The target is an ATP-binding protein from Streptomyces. Its binding site runs along an exposed edge of a beta sheet, taking in the neighboring sheet face and a helix alongside.

Target sequence: MPEAVRTARYDATAALSEYRLDPESAFGGTVLLVVSELVANAVRHAADRSPTVDVTLAVGAGQLVVGVADADPRLPDLSPHMMGRGLRTVADLARAYDGALSAEPAVRGSGKVVLARFVIPDGVGPF

Starting minibinder, 63 residues: MEVRRRNEGDRRIVRAIAPNRAGEPVPTLFVRYKGDPDAADDDDDDDEAIQRIADRVRPVIPR

This is the structural model for those sequences.
Amino acid sequence: MPEAVRTARYDATAALSEYRLDPESAFGGTVLLVVSELVANAVRHAADRSPTVDVTLAVGAGQLVVGVADADPRLPDLSPHMMGRGLRTVADLARAYDGALSAEPAVRGSGKVVLARFVIPDGVGPF
Amino acid sequence: MEVRRRNEGDRRIVRAIAPNRAGEPVPTLFVRYKGDPDAADDDDDDDEAIQRIADRVRPVIPR
Repeated sequence: MPEAVRTARYDATAALSEYRLDPESAFGGTVLLVVSELVANAVRHAADRSPTVDVTLAVGAGQLVVGVADADPRLPDLSPHMMGRGLRTVADLARAYDGALSAEPAVRGSGKVVLARFVIPDGVGPF
Repeated sequence: MEVRRRNEGDRRIVRAIAPNRAGEPVPTLFVRYKGDPDAADDDDDDDEAIQRIADRVRPVIPR
């Protein structure tokens, strides 16, 4: 599972390129960092409790959403006092692009999804 | 929903274009990373995960 962080960054880079969002732009680099931080968080906190980590990335309506899911239903405490450094970094980056960090239970199973939402800046891609 | 699925041994990759709640097409990537590449993988839930994230890429009016 430790390779999942590097592999997820690689898969996200390919997806951004396919969506014509430059992975070397400031925004693209931000998204890749967020993917890396969320996957690392999931691997650390769910290591013995989740056999898989799921990454989703969706682009539309001028927005980009990253979701990272695992089978551990315990939601992270997203209060500023309680967040670890990785999640705080994600929350700060999402806010910089008029978005937010959130977490919610999985709809049809056990587990949770941690979500980061961004408004895509003008001129970055056609989206 | 247009969907392409691919297994790469240690991960399952799904590329999709799913409609959001407004009916707009949303390109979506789903990847499942497995701790044990030989473990059984339940393939039935990727469509729901894809649809859930596609539904979030529309303007939300903050109130």

All structures and binding effects here are computational inferences, not observations. Each design is compared with the parent sequence, the best so far. Residues belong to the binder unless marked as the target's.

## Design 1

Problem: Is T28->V + A39->V + E48->Q worth pursuing for binding?

Solution: Yes, it is predicted to bind better. On the third strand, V28 keeps threonine's contact with target A58. Loop residue V39 newly reaches target P51 and T52, while helix residue Q48 gives up a salt bridge to target R108. The added nonpolar contact may outweigh that loss. All three mutations carry forward.

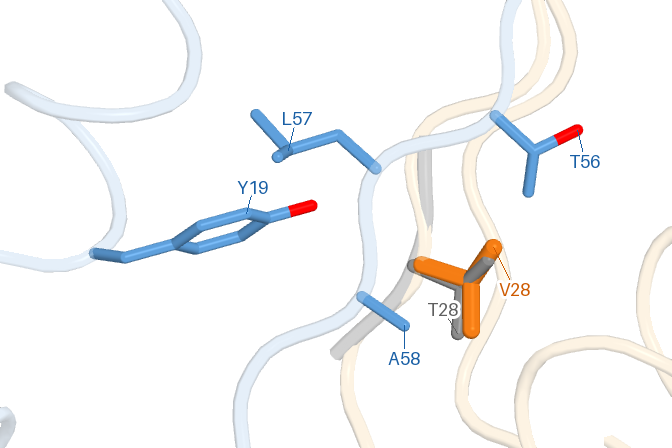
T28->V near target Y19, T56, L57 and A58, with the old side chain gray, the new one orange and target residues blue. The close-ups each come from a single predicted structure, whose polar contacts are dashed; some don't hold up in repeat predictions, and the text doesn't count them.

## Design 2

Problem: True or false: V31->Y + V39->K + Q48->D + V57->Y weakens binding.

Solution: True, predicted binding becomes far weaker. Y31 preserves the strand pairing, loop residue Y57 adds hydrogen bonds to the target backbone, and D48 restores the bridge to target R108. However, K39 loses valine's contacts and V26 leaves target A58, perhaps because the bulky tyrosines disturb the fit.

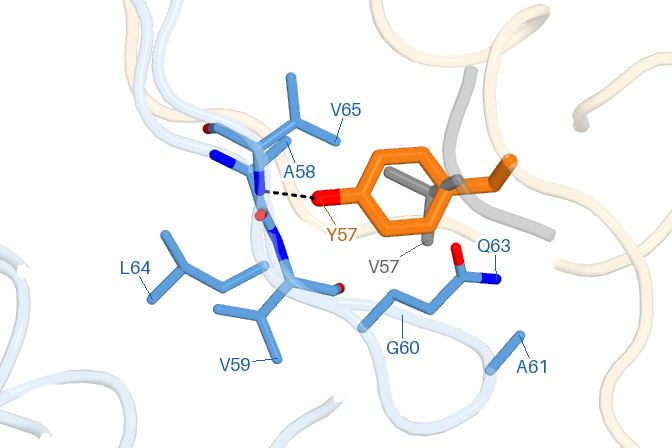
V57->Y beside target A58 to A61 and Q63 to V65.

## Design 3

Problem: With V28->I + V39->A + Q48->D + R58->P, is binding tightened or loosened?

Solution: Loosened, by the look of the model. I28 still touches target A58, but A39 loses its contacts, and loop residue P58, lacking an amide hydrogen, drops the hydrogen bond to target Q63. Again, restoring the bridge to target R108 apparently cannot compensate.

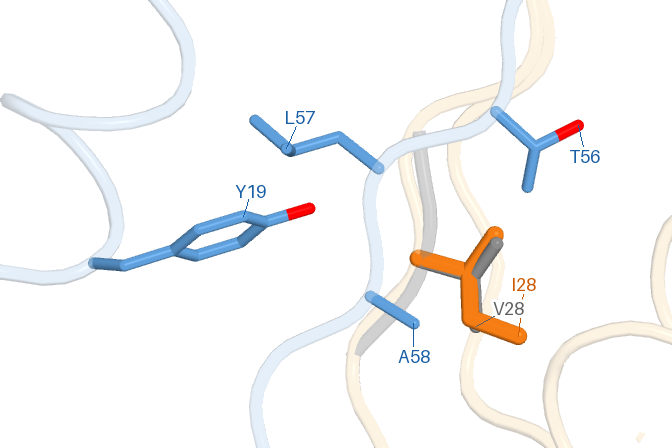
V28->I near target Y19, T56, L57 and A58.

## Design 4

Problem: Suppose we introduce R4->N + R52->W + P59->M. What happens to binding?

Solution: Predicted binding stays put. On the helix, W52 trades a salt bridge with target E104 for packing against target V113 and L115, plausibly an even exchange. Position 4 stays clear of the target, and M59 rests against target A61. The parent sequence stands.

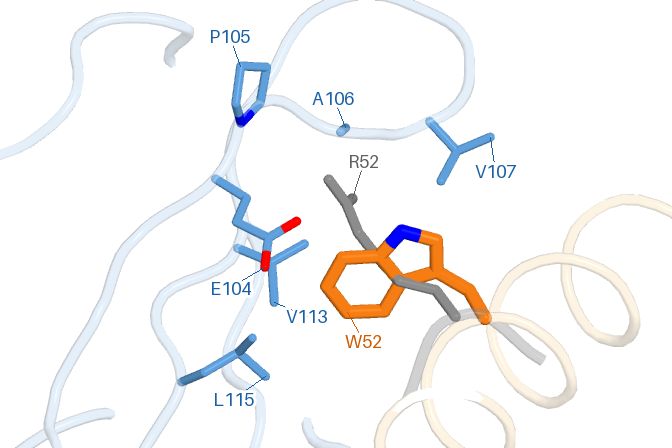
R52->W among target E104 to V107, V113 and L115.

## Design 5

Problem: Would P27->L + G35->A + A49->Q count as affinity maturation?

Solution: Yes, predicted affinity rises. Strand residue L27 keeps its backbone pairing and adds target F127 to its contact with target Y19. Loop residue A35 gives target P51 a methyl group to lean on, and helix residue Q49 gains a hydrogen bond to target D54. Any could help, and all join the parent sequence.

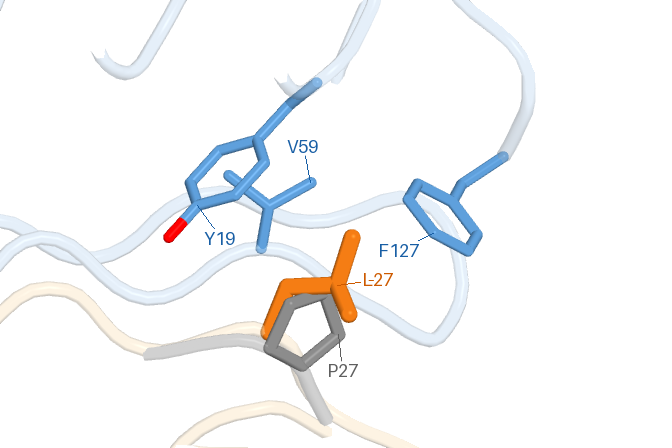
P27->L beside target Y19, V59 and F127.

## Design 6

Problem: Is N20->R + V28->I + R32->S + D36->R worth pursuing?

Solution: No, it is predicted to bind far worse. Neither new arginine finds a partner, and S32 reduces a salt bridge with target D54 to a hydrogen bond. The strand also slips: V26 replaces L27 opposite target V59, and I28 pairs with target L57. That shifted register may be the main cost.

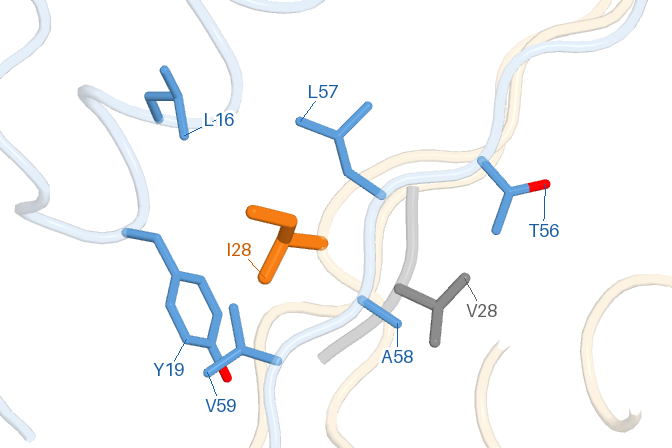
V28->I among target L16, Y19 and T56 to V59.

## Design 7

Problem: True or false: K34->R + D36->G + D46->I weakens binding.

Solution: False, predicted binding barely shifts. At the strand's end, R34 only grazes the target, as lysine does. G36 loses a faint contact with target P51, and helix position 46 has none either way, so little appears to be at stake.

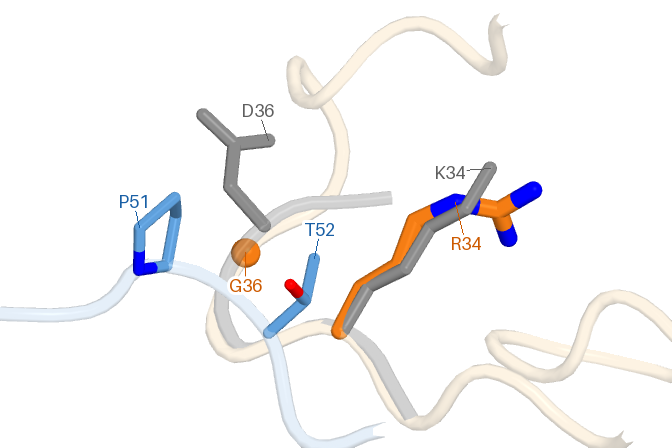
K34->R + D36->G near target P51 and T52.

## Design 8

Problem: Does E24->I + V31->T + R32->W tighten or loosen binding?

Solution: It loosens considerably in the model. I24 gains contact with target A61 and T31 stays paired, but W32 forfeits the salt bridge to target D54. L29 and Y33 lose target D11, and A35 loses its backbone bond to target P51, suggesting a strand that sits less well.

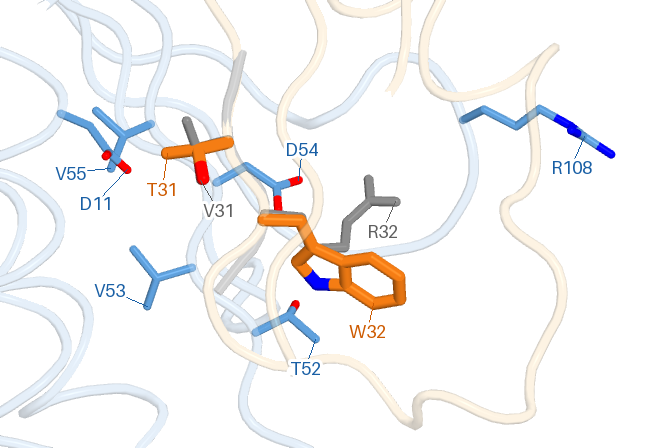
R32->W + V31->T near target D11, T52 to V55 and R108.

## Design 9

Problem: What happens to binding if we introduce R11->F + R15->M + L29->I + K34->M?

Solution: Predicted binding falls sharply. Replacing the second strand's arginines removes salt bridges to target D11 and E18. I29 loses target D11 and Y19, and Y33 loses much of its hold on the same helix, while position 34 remains marginal. The damage probably centers on the target helix.

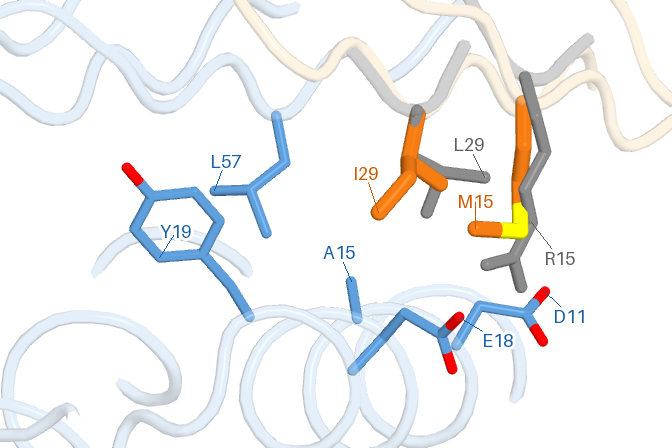
L29->I + R15->M near target D11, A15, E18, Y19 and L57.

## Design 10

Problem: Would L27->Q + Y33->H + R56->K mature affinity?

Solution: No, predicted affinity stays flat. Q27 loses target F127 and H33 loses the hydrogen bond to target D11, yet both keep their backbone pairing, which may matter more. On the helix, K56 preserves the salt bridge to target E104.

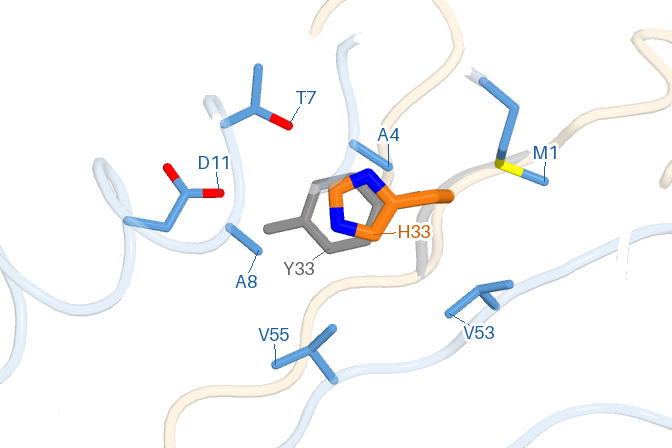
Y33->H near target M1, A4, T7, A8, D11, V53 and V55.

## Design 11

Problem: Is R11->G + R15->F + L27->R worth pursuing?

Solution: No, it is predicted to bind worse. The bridges to target D11 and E18 disappear, and R27 loses target F127. Design 10 tolerates that last loss, so suspicion falls on removing the arginines from the acidic target helix.

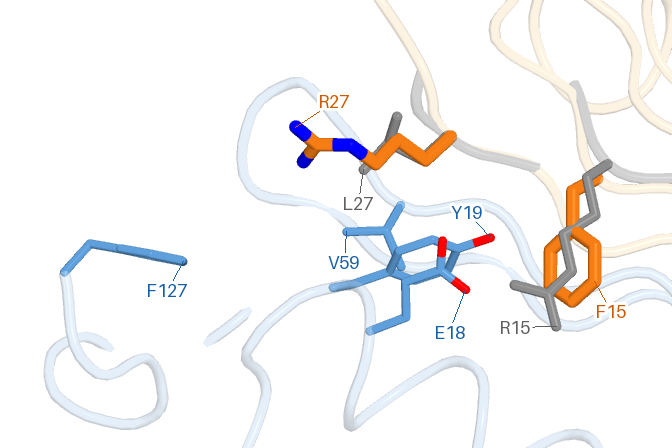
L27->R + R15->F near target E18, Y19, V59 and F127.

## Design 12

Problem: True or false: V26->A + R52->H + P59->K weakens binding.

Solution: True, and the predicted drop is large. H52 keeps a hydrogen bond to target E104 but no salt bridge, and K59 stays peripheral. A26 leaves target A58 and takes over L27's pairing with target V59. This repeats the slip of design 6, again a likely cause.

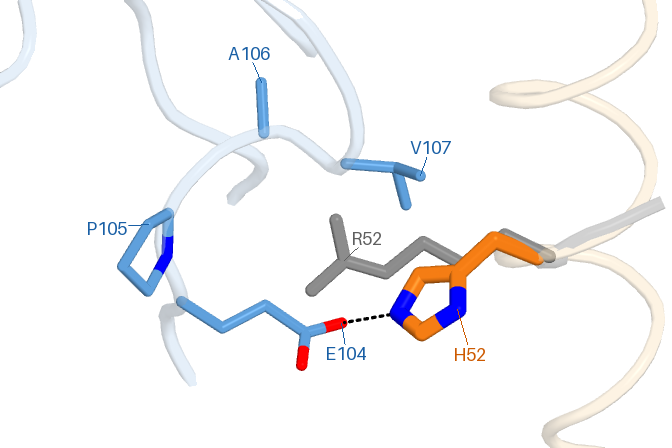
R52->H beside target E104 to V107.

## Design 13

Problem: With Y33->I + A35->D + R56->E, is binding tightened or loosened?

Solution: Seemingly neither, in the prediction. I33 still packs against the target helix without tyrosine's hydrogen bond, and D35 keeps its backbone bond to target P51. E56 now sits unfavorably near target E104 but bridges to target R117, effects that may cancel.

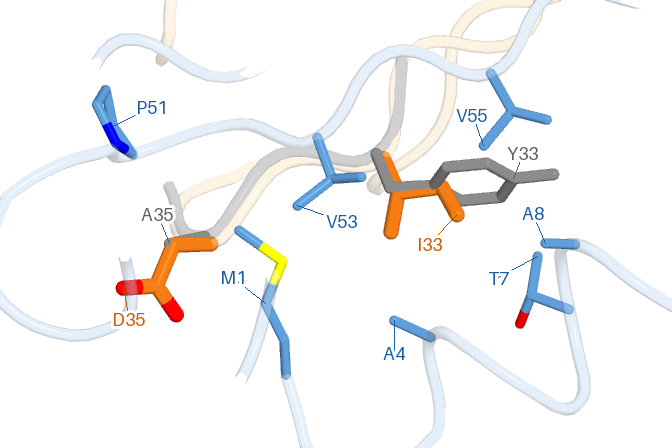
Y33->I + A35->D near target M1, A4, T7, A8, P51, V53 and V55.

## Design 14

Problem: Suppose we make F30->H + R32->I + I53->L. How does binding respond?

Solution: Predicted binding holds steady. Strand residue H30 adds a hydrogen bond to target T56, and helix residue L53 keeps isoleucine's contacts. I32 still lies against target T52 and D54 without a salt bridge, so that bridge looks dispensable here.

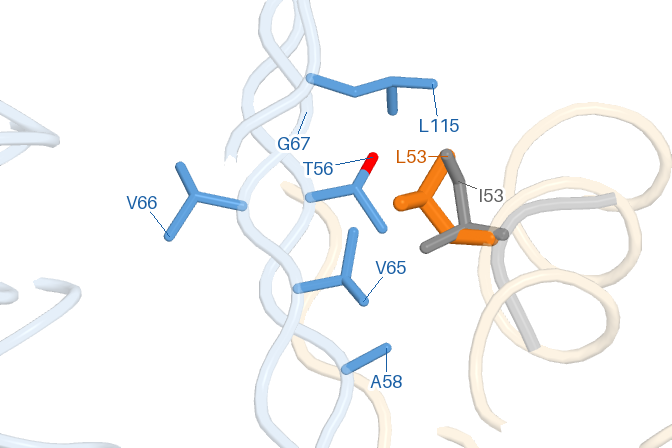
I53->L near target T56, A58, V65 to G67 and L115.

## Design 15

Problem: Is L29->F + Q48->A + R52->Q + R56->S an affinity-maturing change?

Solution: Yes, predicted affinity improves. F29 keeps leucine's contacts and adds packing against target Y19, a natural partner for an aromatic ring. A48 touches target R108. Q52 and S56 surrender both salt bridges to target E104, though Q52 hydrogen-bonds to it and to the backbone of target P105 and V107. Credit cannot be divided, and all four carry forward.

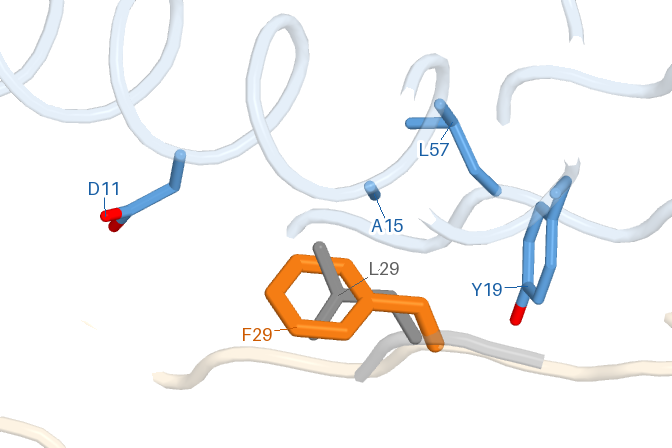
L29->F among target D11, A15, Y19 and L57.

## Design 16

Problem: Is N20->V + F30->L + R32->A + V39->A worth pursuing?

Solution: No, it is predicted to bind far worse. Position 20 has little contact to lose, but L30 and A32 barely reach the target strand, and A39 lets go of target P51. Shrinking these side chains together probably leaves too little packing around target D54.

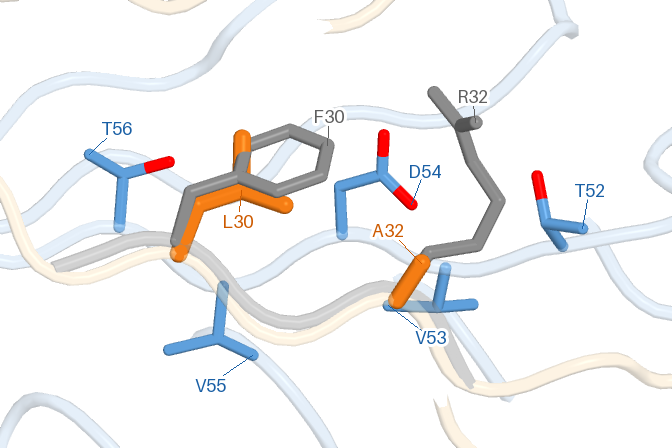
R32->A + F30->L along target T52 to T56.

## Design 17

Problem: True or false: L27->F + Y33->L + V39->I + I53->A weakens binding.

Solution: False, predicted binding hardly moves. F27 and L33 preserve the strand pairing, and I39 covers target P51 and T52. A53 gives up most of isoleucine's packing, a loss that small gains elsewhere may offset. The parent sequence stays.

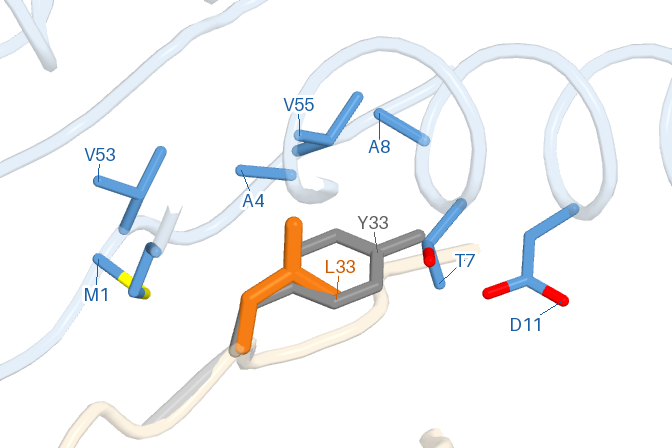
Y33->L near target M1, A4, T7, A8, D11, V53 and V55.

## Design 18

Problem: Does F29->N + F30->A + D42->E + I53->F tighten or loosen binding?

Solution: The model shows it much looser. Small, polar N29 keeps its backbone bonds but loses packing against target D11, A15 and Y19, a likely cost. A30 leaves target D54, and loop residue E42 touches nothing on the target. F53 adds target G67, apparently too little to compensate.

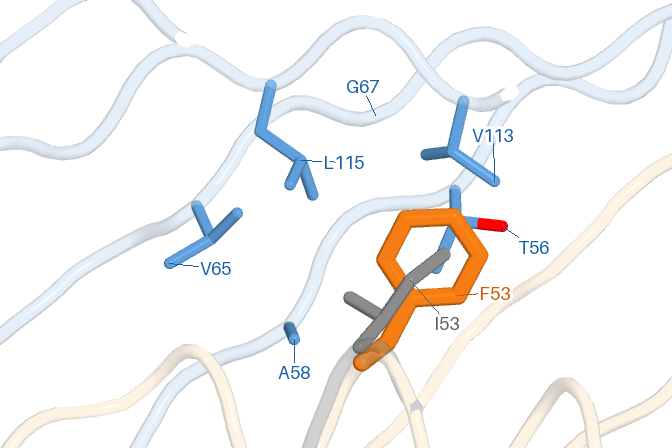
I53->F among target T56, A58, V65, G67, V113 and L115.

## Design 19

Problem: What happens to binding with V26->I + A35->I + Q49->W?

Solution: Predicted binding decreases greatly. I26 moves from target A58 to target G60, I35 spreads over target P51 to V53, and W49 keeps the hydrogen bond to target D54 while packing widely. K34, A48 and I53 each lose a contact, hinting at crowding, but the contacts do not explain so large a drop.

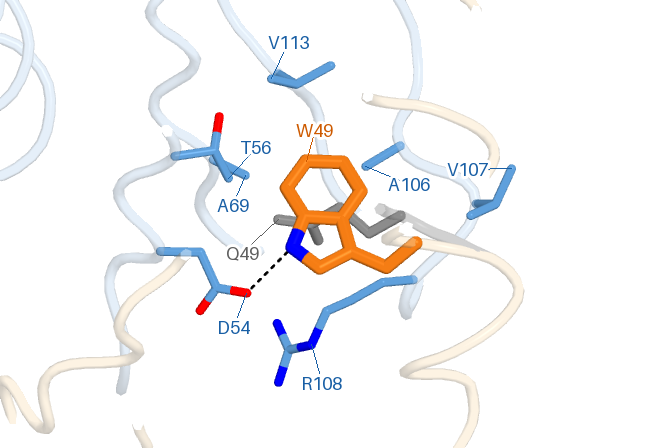
Q49->W among target D54, T56, A69, A106 to R108 and V113.

## What the target wants

Design 15 is the best overall, with a confidently modelled interface and far better predicted binding than the start.

Final sequence: MEVRRRNEGDRRIVRAIAPNRAGEPVLVFFVRYKADPDVADDDDDDDAQIQQIADSVRPVIPR

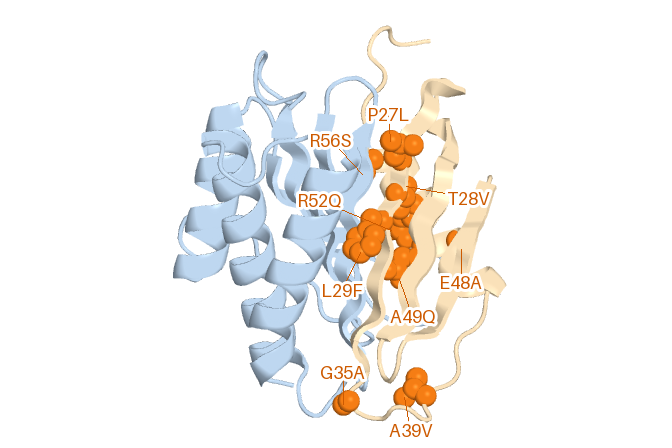
The final complex, with the target pale blue, the binder pale orange and side chains that differ from the start as orange spheres.

The predictions favor a strand held in register, with binder positions 27, 29, 31, 33 and 35 pairing with target V59, L57, V55, V53 and P51. Against the target helix, they favor a large hydrophobic residue at 29, phenylalanine in the best design, and arginines at 11 and 15 for target D11 and E18. Positions 27 and 33 accept varied side chains.

On the sheet face, they favor valines at 26 and 28, a ring at 30, arginine or isoleucine at 32, and valine or isoleucine at 39. Glutamines at 49 and 52 supply hydrogen bonds, and salt bridges from 48, 52 and 56 appear optional.

Since mutations always come in groups, these preferences remain inferences. The models argue against shifting the strand, removing both helix-facing arginines, stripping away packing at 29, 30 and 32, or assuming that a bulky aromatic helps simply because it touches more of the target.